Tuning a minibinder against a CobQ/CobB/MinD/ParA domain protein

The starting design is a helical minibinder of 91 residues, modelled against a CobQ/CobB/MinD/ParA nucleotide binding domain-containing protein from Actinomycetota. It rests mainly on its second and fourth helices. All structures and outcomes here are computed predictions, and real binding may differ.

Target sequence: MKIAVAGKGGSGKTTIAGTLARLLGRRGHDVLALDADTNPMLGVSLGIGPEETDLLMAVRQGVDAGHIGHEPTLEGMVDTFGRDAPDGVRLVLASRIEKVDPGCPCCGVSPEQLLRDLEGDNVVIADLEAGVGTLSRMPENGVDALLVITEPTVKSIEVARVVCALATERHPEVEVLVVANRVTSDTDRDAIAKGLDRDVFVVPEDESVADADRDGAAPVDVDDGSPAVAAVAALADRLDVRSKVSA

Starting binder sequence: MSLEEKIDKAQEEYVKRYREFLEKNGKKMSKEELKQYWADSIENLEKIMASLAGIDPKSPEFQNLLREDWKIVLKNMDEMREIVLPYMRQK

Folding the sequences together gives this model.
């Protein structure tokens, strides 16, 4: 099952994606977490820490600059741009590489390509770039579900509206779920639901998530029973993520 | 000795020198200098492969060599990462 996560930058998109990936890994799924954001911070939310995340970025920058070679297969990219995260999650940096030199072996690396070409029993969580770029380029059947993350602000709701509209127009087969993040009251939830004319899945504002963000830690490592983590666990149930538990 | 065995041995010797360099200099290096040294050292592992094979590292032939022996490079990348991480964490 392939799940894309989209929303405005700063909406908590990466936090939701990382928490969901970790919880699905704990349930016994083989999880592949794709970081398709141009500012790739998914490793921090997965719990590898900011230093390992920085080193992974340095490898990617070396490849982008043509200083480091890589195996030009999907497996080679998973190995070269990937790190093991806790709970059996595999992180891969999958952000788009703009080709400058036609002879570059990294030409054509893109999140929409990886999502199209990935096959097997893995659960894929793709943390998309902010906005609509990857979603607008994504081929038919690229993902099974789209989580549209929004917070109770006008700017975040407007981005979510554009994302939902694009998904409905370009990807009518994809299940679209709006996730209302950092909700403090029924007023917050209702503002988002009314603003989008859609039912929403609520993830409450949570101090332990703020603590995790401040400390460069995964929310599940700070308090795996917190209200926000519990809500993401319920989100996993709502998605009906099925796995073949490995023997 | 096969080419694969020569590459493995030469890269192990490189990792030893990489460790020794960081033991001597790593506390004095900035986080950005450590990241750059890490990335440069991965490039140097690949240059060692290319040199031993007599292949230009920018050539299509080098892609075939990487395909055949990339696990040697990955093993050494993993070790070098574990070596540099403590220095990165010290700021």
């Amino acid at each position: 099952m392939k799940i894309a996560v989209a929303g405005k930058g700063g909406s908590g998109k990466t936090t939701i994606a990382g928490t969901l990936a970790r919880l699905l890994g704990r349930r016994g799924h083989d999880v592949l977490a794709l970081d398709a954001d141009t500012n790739p911070m998914l490793g921090v939310s997965l719990g590898i820490g900011p230093e390992e995340t920085d080193l992974l970025m340095a490898v990617r920058q070396g490849v982008d600059a043509g200083h480091i070679g890589h195996e030009p297969t999907l497996e080679g990219m998973v190995d070269t741009f990937g790190r093991d995260a806790p709970d059996g999650v595999r992180l891969v940096l999958a952000s788009r590489i703009e080709k400058v030199d036609p002879g570059c072996p990294c030409c054509g690396v893109s999140p929409e390509q990886l999502l199209r070409d990935l096959e097997g029993d893995n659960v894929v969580i793709a943390d998309l770039e902010a906005g609509v770029g990857t979603l607008s380029r994504m081929p038919e059947n690229g993902v099974d579900a789209l989580l549209v993350i929004t917070e109770p602000t006008v700017k975040s709701i407007e981005v979510a509206r554009v994302v939902c509209a694009l998904a409905t127009e370009r990807h009518p087969e994809v299940e679209v779920l709006v996730v209302a993040n950092r909700v403090t009251s029924d007023t917050d939830r209702d503002a988002i639901a009314k603003g989008l004319d859609r039912d929403v899945f609520v993830v409450p504002e949570d101090e332990s998530v703020a603590d995790a963000d401040r400390d460069g830690a995964a929310p599940v490592d700070v308090d795996d029973g917190s209200p926000a983590v519990a809500a993401v666990a319920a989100l996993a149930d709502r998605l009906d993520v099925r796995s073949k538990v490995s023997a | 000795m096969s080419l694969e065995e020569k590459i493995d041995k030469a890269q192990e010797e490189y990792v030893k020198r990489y460790r020794e360099f960081l033991e001597k200099n790593g506390k004095k290096m900035s986080k950005e200098e450590l990241k750059q040294y890490w990335a440069d050292s991965i490039e140097n592992l690949e240059k060692i492969m290319a040199s031993l094979a007599g292949i230009d590292p920018k050539s299509p032939e080098f892609q075939n060599l990487l395909r055949e022996d990339w696990k040697i490079v990955l093993k050494n990348m993993d070790e070098m990462r574990e070596i540099v991480l403590p220095y990165m964490r010290q700021k």

On the binder's second helix, Lys35 meets target Asp54, Trp38 lies against target Leu55 and Val59, and Ile42, Glu43 and Glu46 line the target loop running from His67 to Gly69. The fourth helix crosses a largely acidic surface, from binder Arg67 beside target Glu71 to binder Val84, Leu85 and Met88 around target Leu55. Each trial alters the best design so far, called the incumbent, and every change is in the binder.

Trial 1 is L85A, and its predicted effect on binding is strongly unfavorable. Binder Leu85 sits against target Glu51, Glu52 and Leu55, and with alanine there the binder has no reliable placement. A lone methyl group probably cannot cover the target leucine and the nonpolar stems of the glutamates.

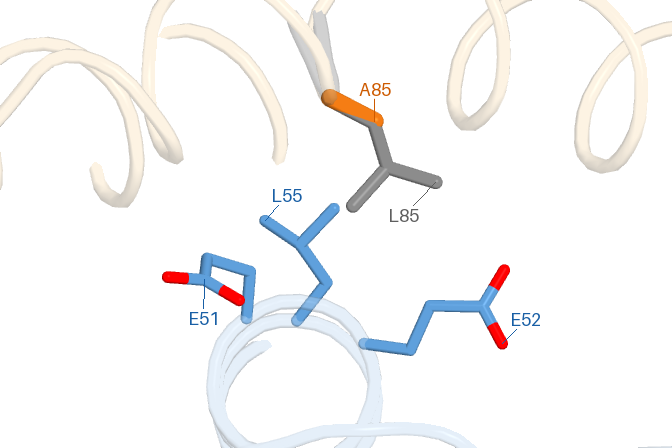
L85A overlaid on the incumbent's pose near target Glu51, Glu52 and Leu55, with the old side chain gray, the new one orange and target residues blue. The close-ups each come from a single predicted structure, whose polar contacts are dashed; the text follows the consensus of the predictions, so the two can differ.

In trial 2, R67T is predicted to produce much looser binding than the incumbent. Binder Arg67 lies along target Glu71, while the threonine variant finds no convincing fit. Threonine is short, uncharged and less comfortable in a helix, so reach, charge and helix stability could all be involved.

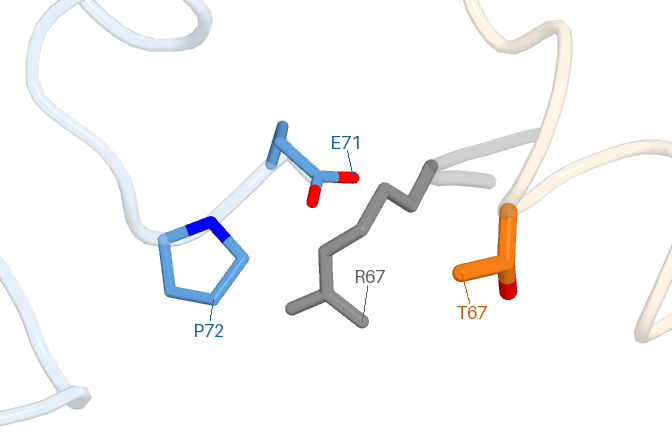
R67T beside target Glu71 and Pro72.

The I42M/E43L/Q63W variant of trial 3 is expected to bind far less tightly than the incumbent. The original residues touch target Ile68, His67 and Pro105, respectively. With all three replaced, the modelled complex becomes uncertain, and this trial alone cannot say which change is responsible.

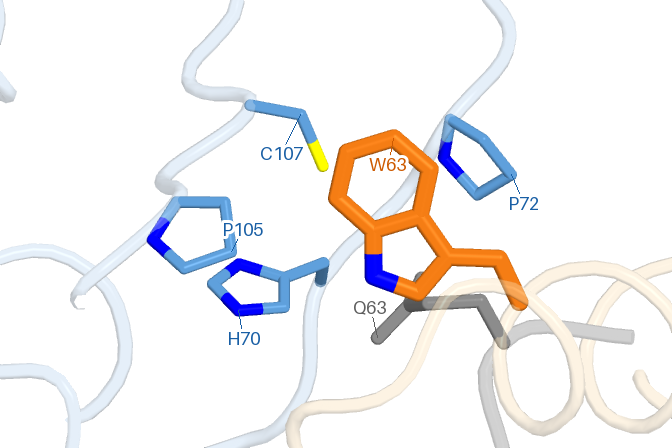
Q63W with target His70, Pro72, Pro105 and Cys107.

For trial 4, R81Y, the computed effect is strongly unfavorable. Binder Arg81, on the fourth helix, presses against target Arg83. Removing one of two neighboring positive charges might seem helpful, yet the tyrosine variant cannot be placed with confidence. Target Glu52 is also close, so a flexible, positive side chain may suit this spot better than a stiff ring.

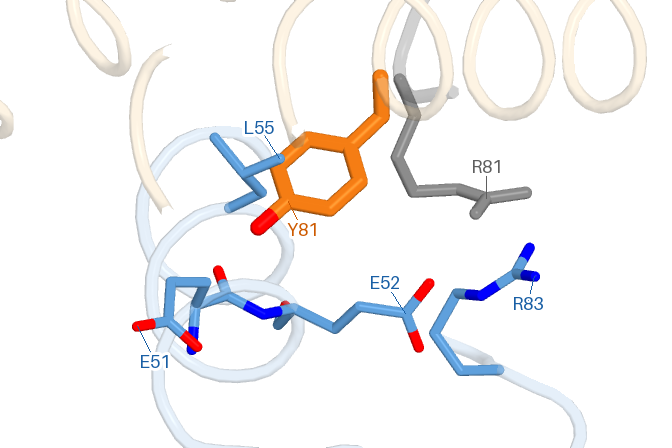
R81Y overlaid on the incumbent's pose, with target Glu51, Glu52, Leu55 and Arg83.

Compared with the incumbent, E43K in trial 5 gives looser predicted binding. The lysine touches target His67 just as the glutamate does, and binder Arg81 gains a contact with target Glu52. These contacts do not explain the decline.

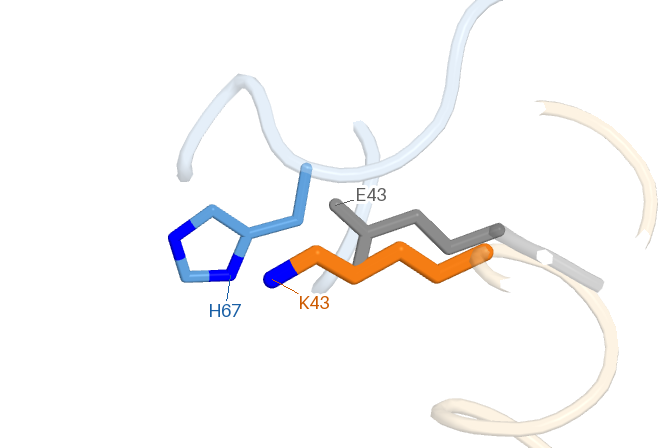
E43K next to target His67.

Trial 6 makes R81E, which is expected to bind far less tightly. Glutamate could in principle pair with target Arg83, the like charge next to the original arginine, but no dependable complex emerges. It would also bring a negative charge near target Glu52. Together with the tyrosine result, this suggests that the acidic surroundings matter more than the one positive neighbor.

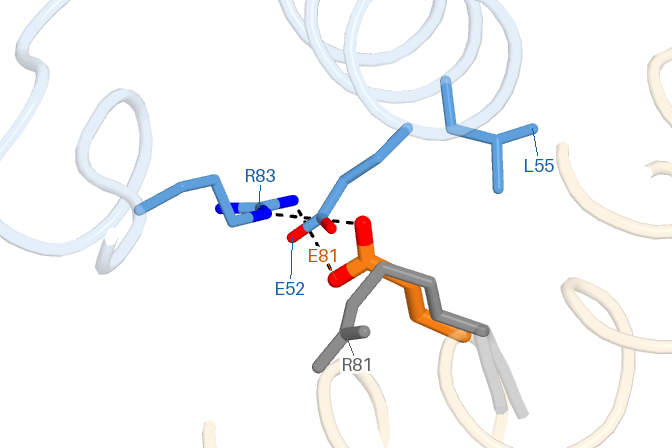
R81E among target Glu52, Leu55 and Arg83.

Trial 7 combines E43Y/E46H/L66H, with essentially no predicted effect on binding. Binder Tyr43 still touches target His67. Binder His46 keeps the contact with target Ile68 and the hydrogen bond to the backbone of target Gly69, though it no longer rests against that glycine. In a binder loop, His66 gives up the leucine's contact with the same glycine, and binder Trp70 picks one up. Binder Trp38 also loses its hydrogen bond to the backbone of target Leu55. Gains and losses may cancel, and the incumbent stays.

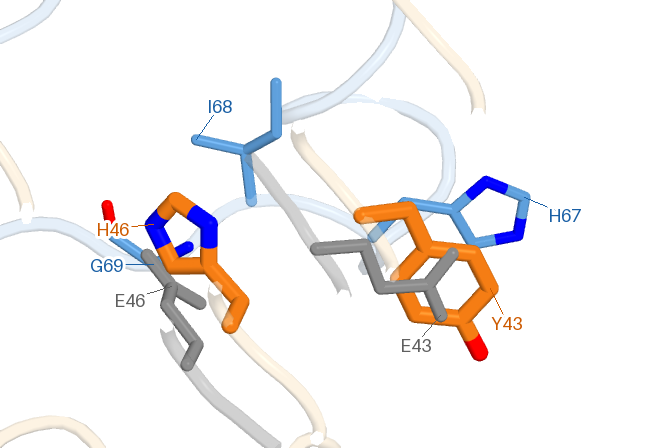
E46H and E43Y along target His67, Ile68 and Gly69.

In trial 8, E46Q/R67M/R81F produces much looser modelled binding. The original residues meet target Ile68 and Gly69, Glu71, and Arg83, and their replacements leave the binder without a clear position. Losing the arginines is a plausible cause, since each is sensitive when changed alone, but the three effects cannot be separated.

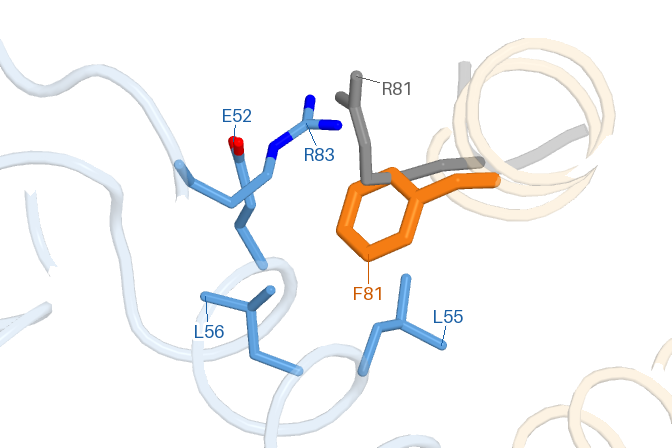
R81F with target Glu52, Leu55, Leu56 and Arg83.

The E43P/Q63L/R81K variant in trial 9 is expected to bind about as well as the incumbent, and is not kept. Binder Pro43 touches target Ile68 as well as His67, while binder Glu46 lets go of that isoleucine. Binder Leu63 only grazes target Pro72, where the glutamine leaned on target Pro105, and binder Lys35 gains a contact with target Leu55. Binder Lys81 stays beside target Arg83 and forms a salt bridge with target Glu52, which fits the idea that positive charge is useful here.

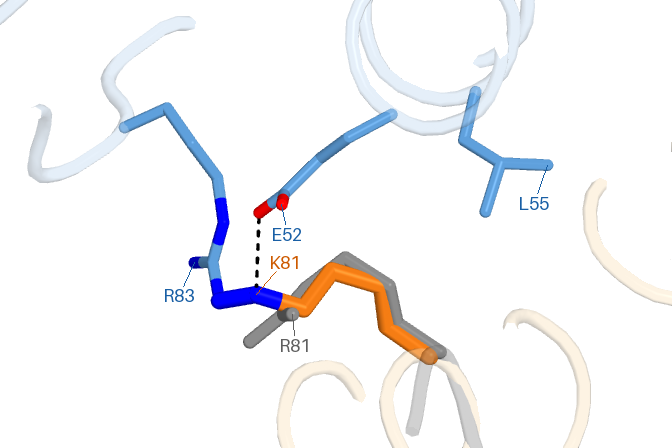
R81K near target Glu52, Leu55 and Arg83.

Trial 10 is E46R/R67I/L85V, and its predicted effect is strongly unfavorable. It alters the binder's contacts with the target's Gly69 loop, Glu71 and Leu55 patch all at once, and no trustworthy arrangement results. A reversed charge, a lost charge and a shorter hydrophobic side chain could each contribute.

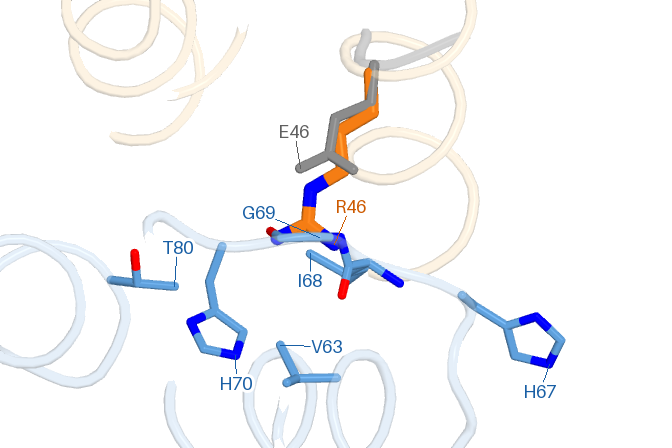
E46R overlaid on the incumbent's pose, near target His67, Ile68, Gly69 and His70.

D78V, in trial 11, is computed to loosen binding greatly. Binder Asp78 has no steady target contact in the incumbent, so the contacts do not explain why the valine variant lacks a reliable fit. An effect on the fourth helix, or a lost attraction to nearby target Arg83, is possible.

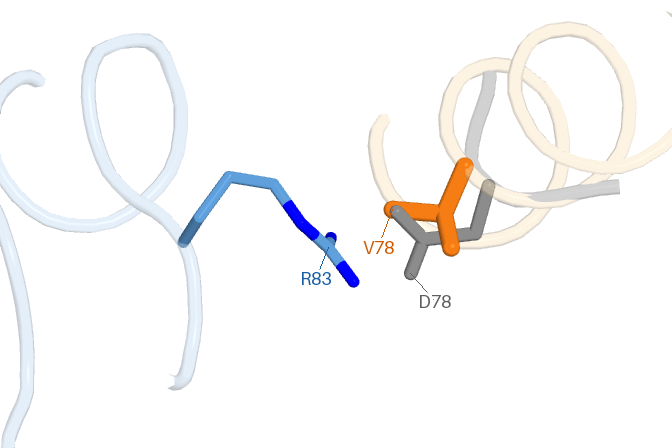
D78V overlaid on the incumbent's pose, beside target Arg83.

The P57K variant of trial 12 is expected to bind more tightly than the incumbent. Binder Pro57 sits in a loop and makes no lasting contact with the target, whereas lysine forms a hydrogen bond to the backbone of target His67. Its long side chain can donate hydrogen bonds, and removing proline may also free the loop to adjust. P57K is carried forward in the new incumbent.

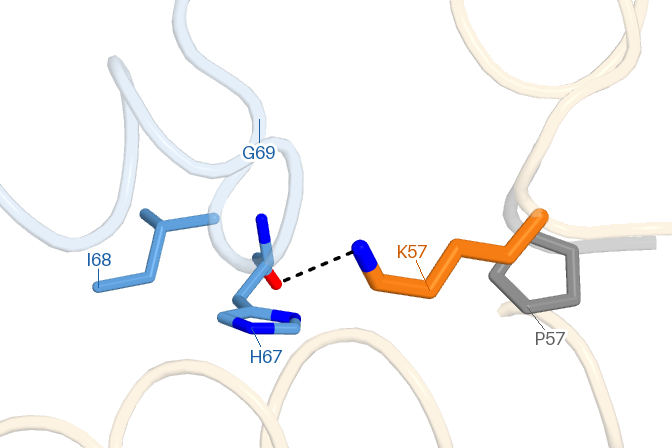
P57K with target His67, Ile68 and Gly69.

For L85P in trial 13, the modelled effect is strongly unfavorable. The leucine's packing against target Glu51, Glu52 and Leu55 again gives way to an uncertain complex. Proline probably covers that patch poorly, as alanine would, and its lack of a backbone NH may also disturb the helix.

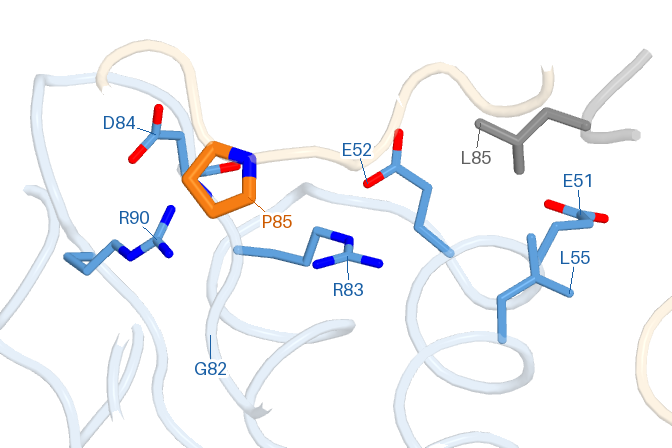
L85P overlaid on the incumbent's pose, near target Glu51, Glu52, Leu55 and Arg83.

Trial 14, R67I/L85I/M88H, gives much looser predicted binding than the incumbent. It replaces the arginine facing target Glu71 and two residues covering target Glu51 and Leu55, and the binder has no well-defined seat. Isoleucine branches closer to the backbone than leucine, and histidine is more polar than methionine, but neither effect can be separated from the loss of the arginine.

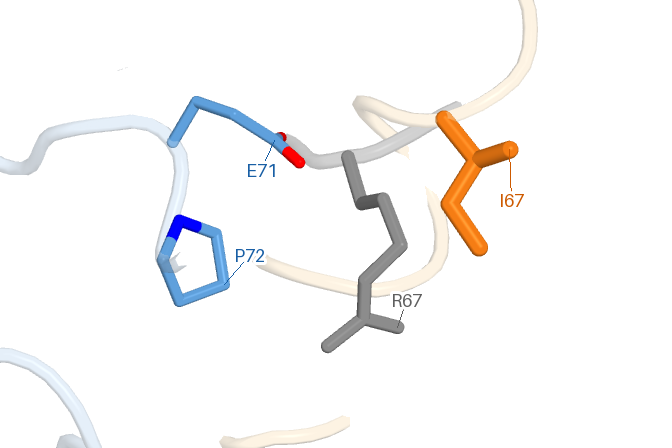
R67I overlaid on the incumbent's pose, beside target Glu71 and Pro72.

In trial 15, K31R/E43M/L74H is expected to bind about as well as the incumbent. Binder Lys31, on the second helix, by now has a salt bridge to target Glu51. Arginine keeps it, adds another to target Asp54 and hydrogen bonds to the backbone of target Pro50. Binder Met43 and His74 retain the contacts with target His67 and Asp79. The extra polar links bring no net gain, perhaps because water competes for them or the other changes offset them, and the variant is set aside.

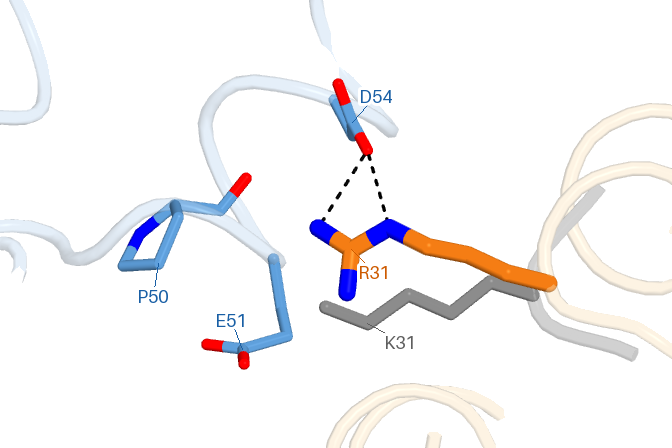
K31R with target Pro50, Glu51 and Asp54.

Trial 16 makes W38F/I55V/L66P, and the predicted effect is favorable. Binder Phe38 still covers target Leu55 and Val59, although it cannot make the tryptophan's hydrogen bond to the target backbone. Binder loop position 55 has no steady target contact before or after, and binder Pro66 gives up the leucine's contacts with target Gly69 and His70.

Elsewhere, binder Arg67 gains packing and a salt bridge with target Glu75, and binder Gln63 reaches target Pro72. Binder Trp70 loses touch with target Thr80, and binder Arg81 loses the salt bridge it has to target Glu52 in the incumbent. The proline may reposition the start of the fourth helix, but no trial isolates it. All three changes are carried forward.

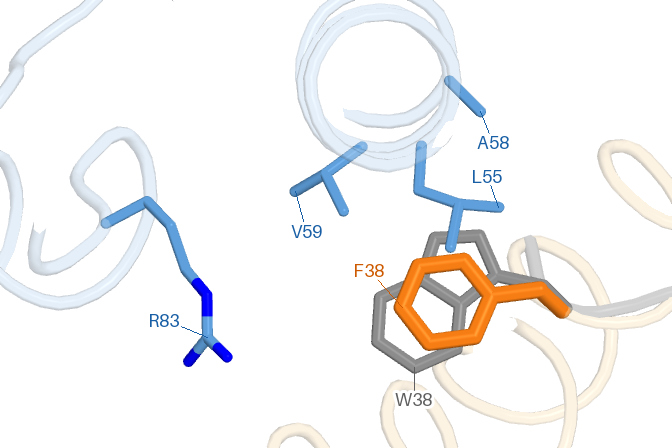
W38F among target Leu55, Ala58, Val59 and Arg83.

Against this new incumbent, E46D in trial 17 produces roughly equivalent predicted binding and is not kept. The shorter aspartate loses the packing against target Ile68 and Gly69 but keeps the hydrogen bond to that glycine's backbone. As with histidine earlier, the bond may matter more than the exact packing.

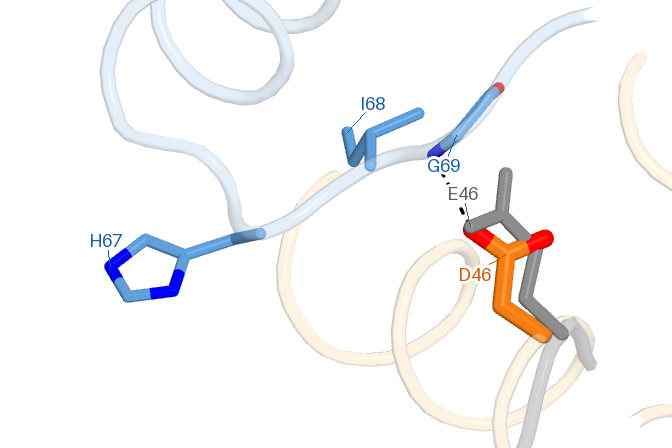
E46D along target His67, Ile68 and Gly69.

The Q63W variant of trial 18 is expected to bind about as well as the incumbent, which stays. On the binder's third helix, glutamine touches target Pro72 and Pro105, while tryptophan touches target Pro72 and Cys104. The larger ring seems merely to trade neighbors. This hints that Q63W alone does not account for trial 3, although the surrounding design now differs.

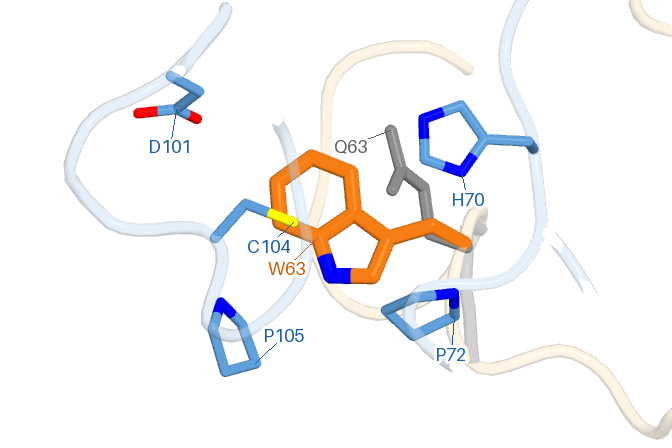
Q63W near target His70, Pro72, Cys104 and Pro105.

The best design overall is the one from trial 16, which carries W38F/I55V/P57K/L66P. Its predicted binding is far better than that of the start, and its interface is modelled with confidence.

Final binder sequence: MSLEEKIDKAQEEYVKRYREFLEKNGKKMSKEELKQYFADSIENLEKIMASLAGVDKKSPEFQNLPREDWKIVLKNMDEMREIVLPYMRQK

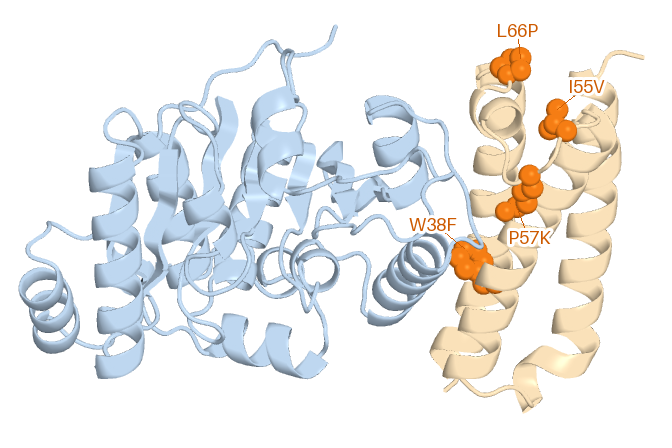
The whole final complex, with the target pale blue, the binder pale orange and the side chains of W38F/I55V/P57K/L66P as orange spheres.

The predictions favor a binder that covers target Leu55 and Val59 with hydrophobic side chains: an aromatic ring at binder position 38, supported by Met77, Val84, Leu85 and Met88. Around that patch they favor long, positive side chains facing the target's acids. Binder Arg67 pairs with target Glu71, Glu75 and Asp79, and binder positions 31 and 81 accept lysine or arginine. Binder Asp78, which ends up paired with target Arg83, is also worth keeping. Along the target's His67 to Gly69 loop, the preference appears to be for hydrogen bonds to the backbone, made by lysine at binder position 57 and glutamate or aspartate at 46.

In the binder, the predictions argue against alanine or proline at 85, threonine at 67, tyrosine or glutamate at 81, valine at 78 and, less severely, lysine at 43. They give no reward for extra bulk at 63, and they suggest weighing all the nearby charges before removing one that looks repulsive.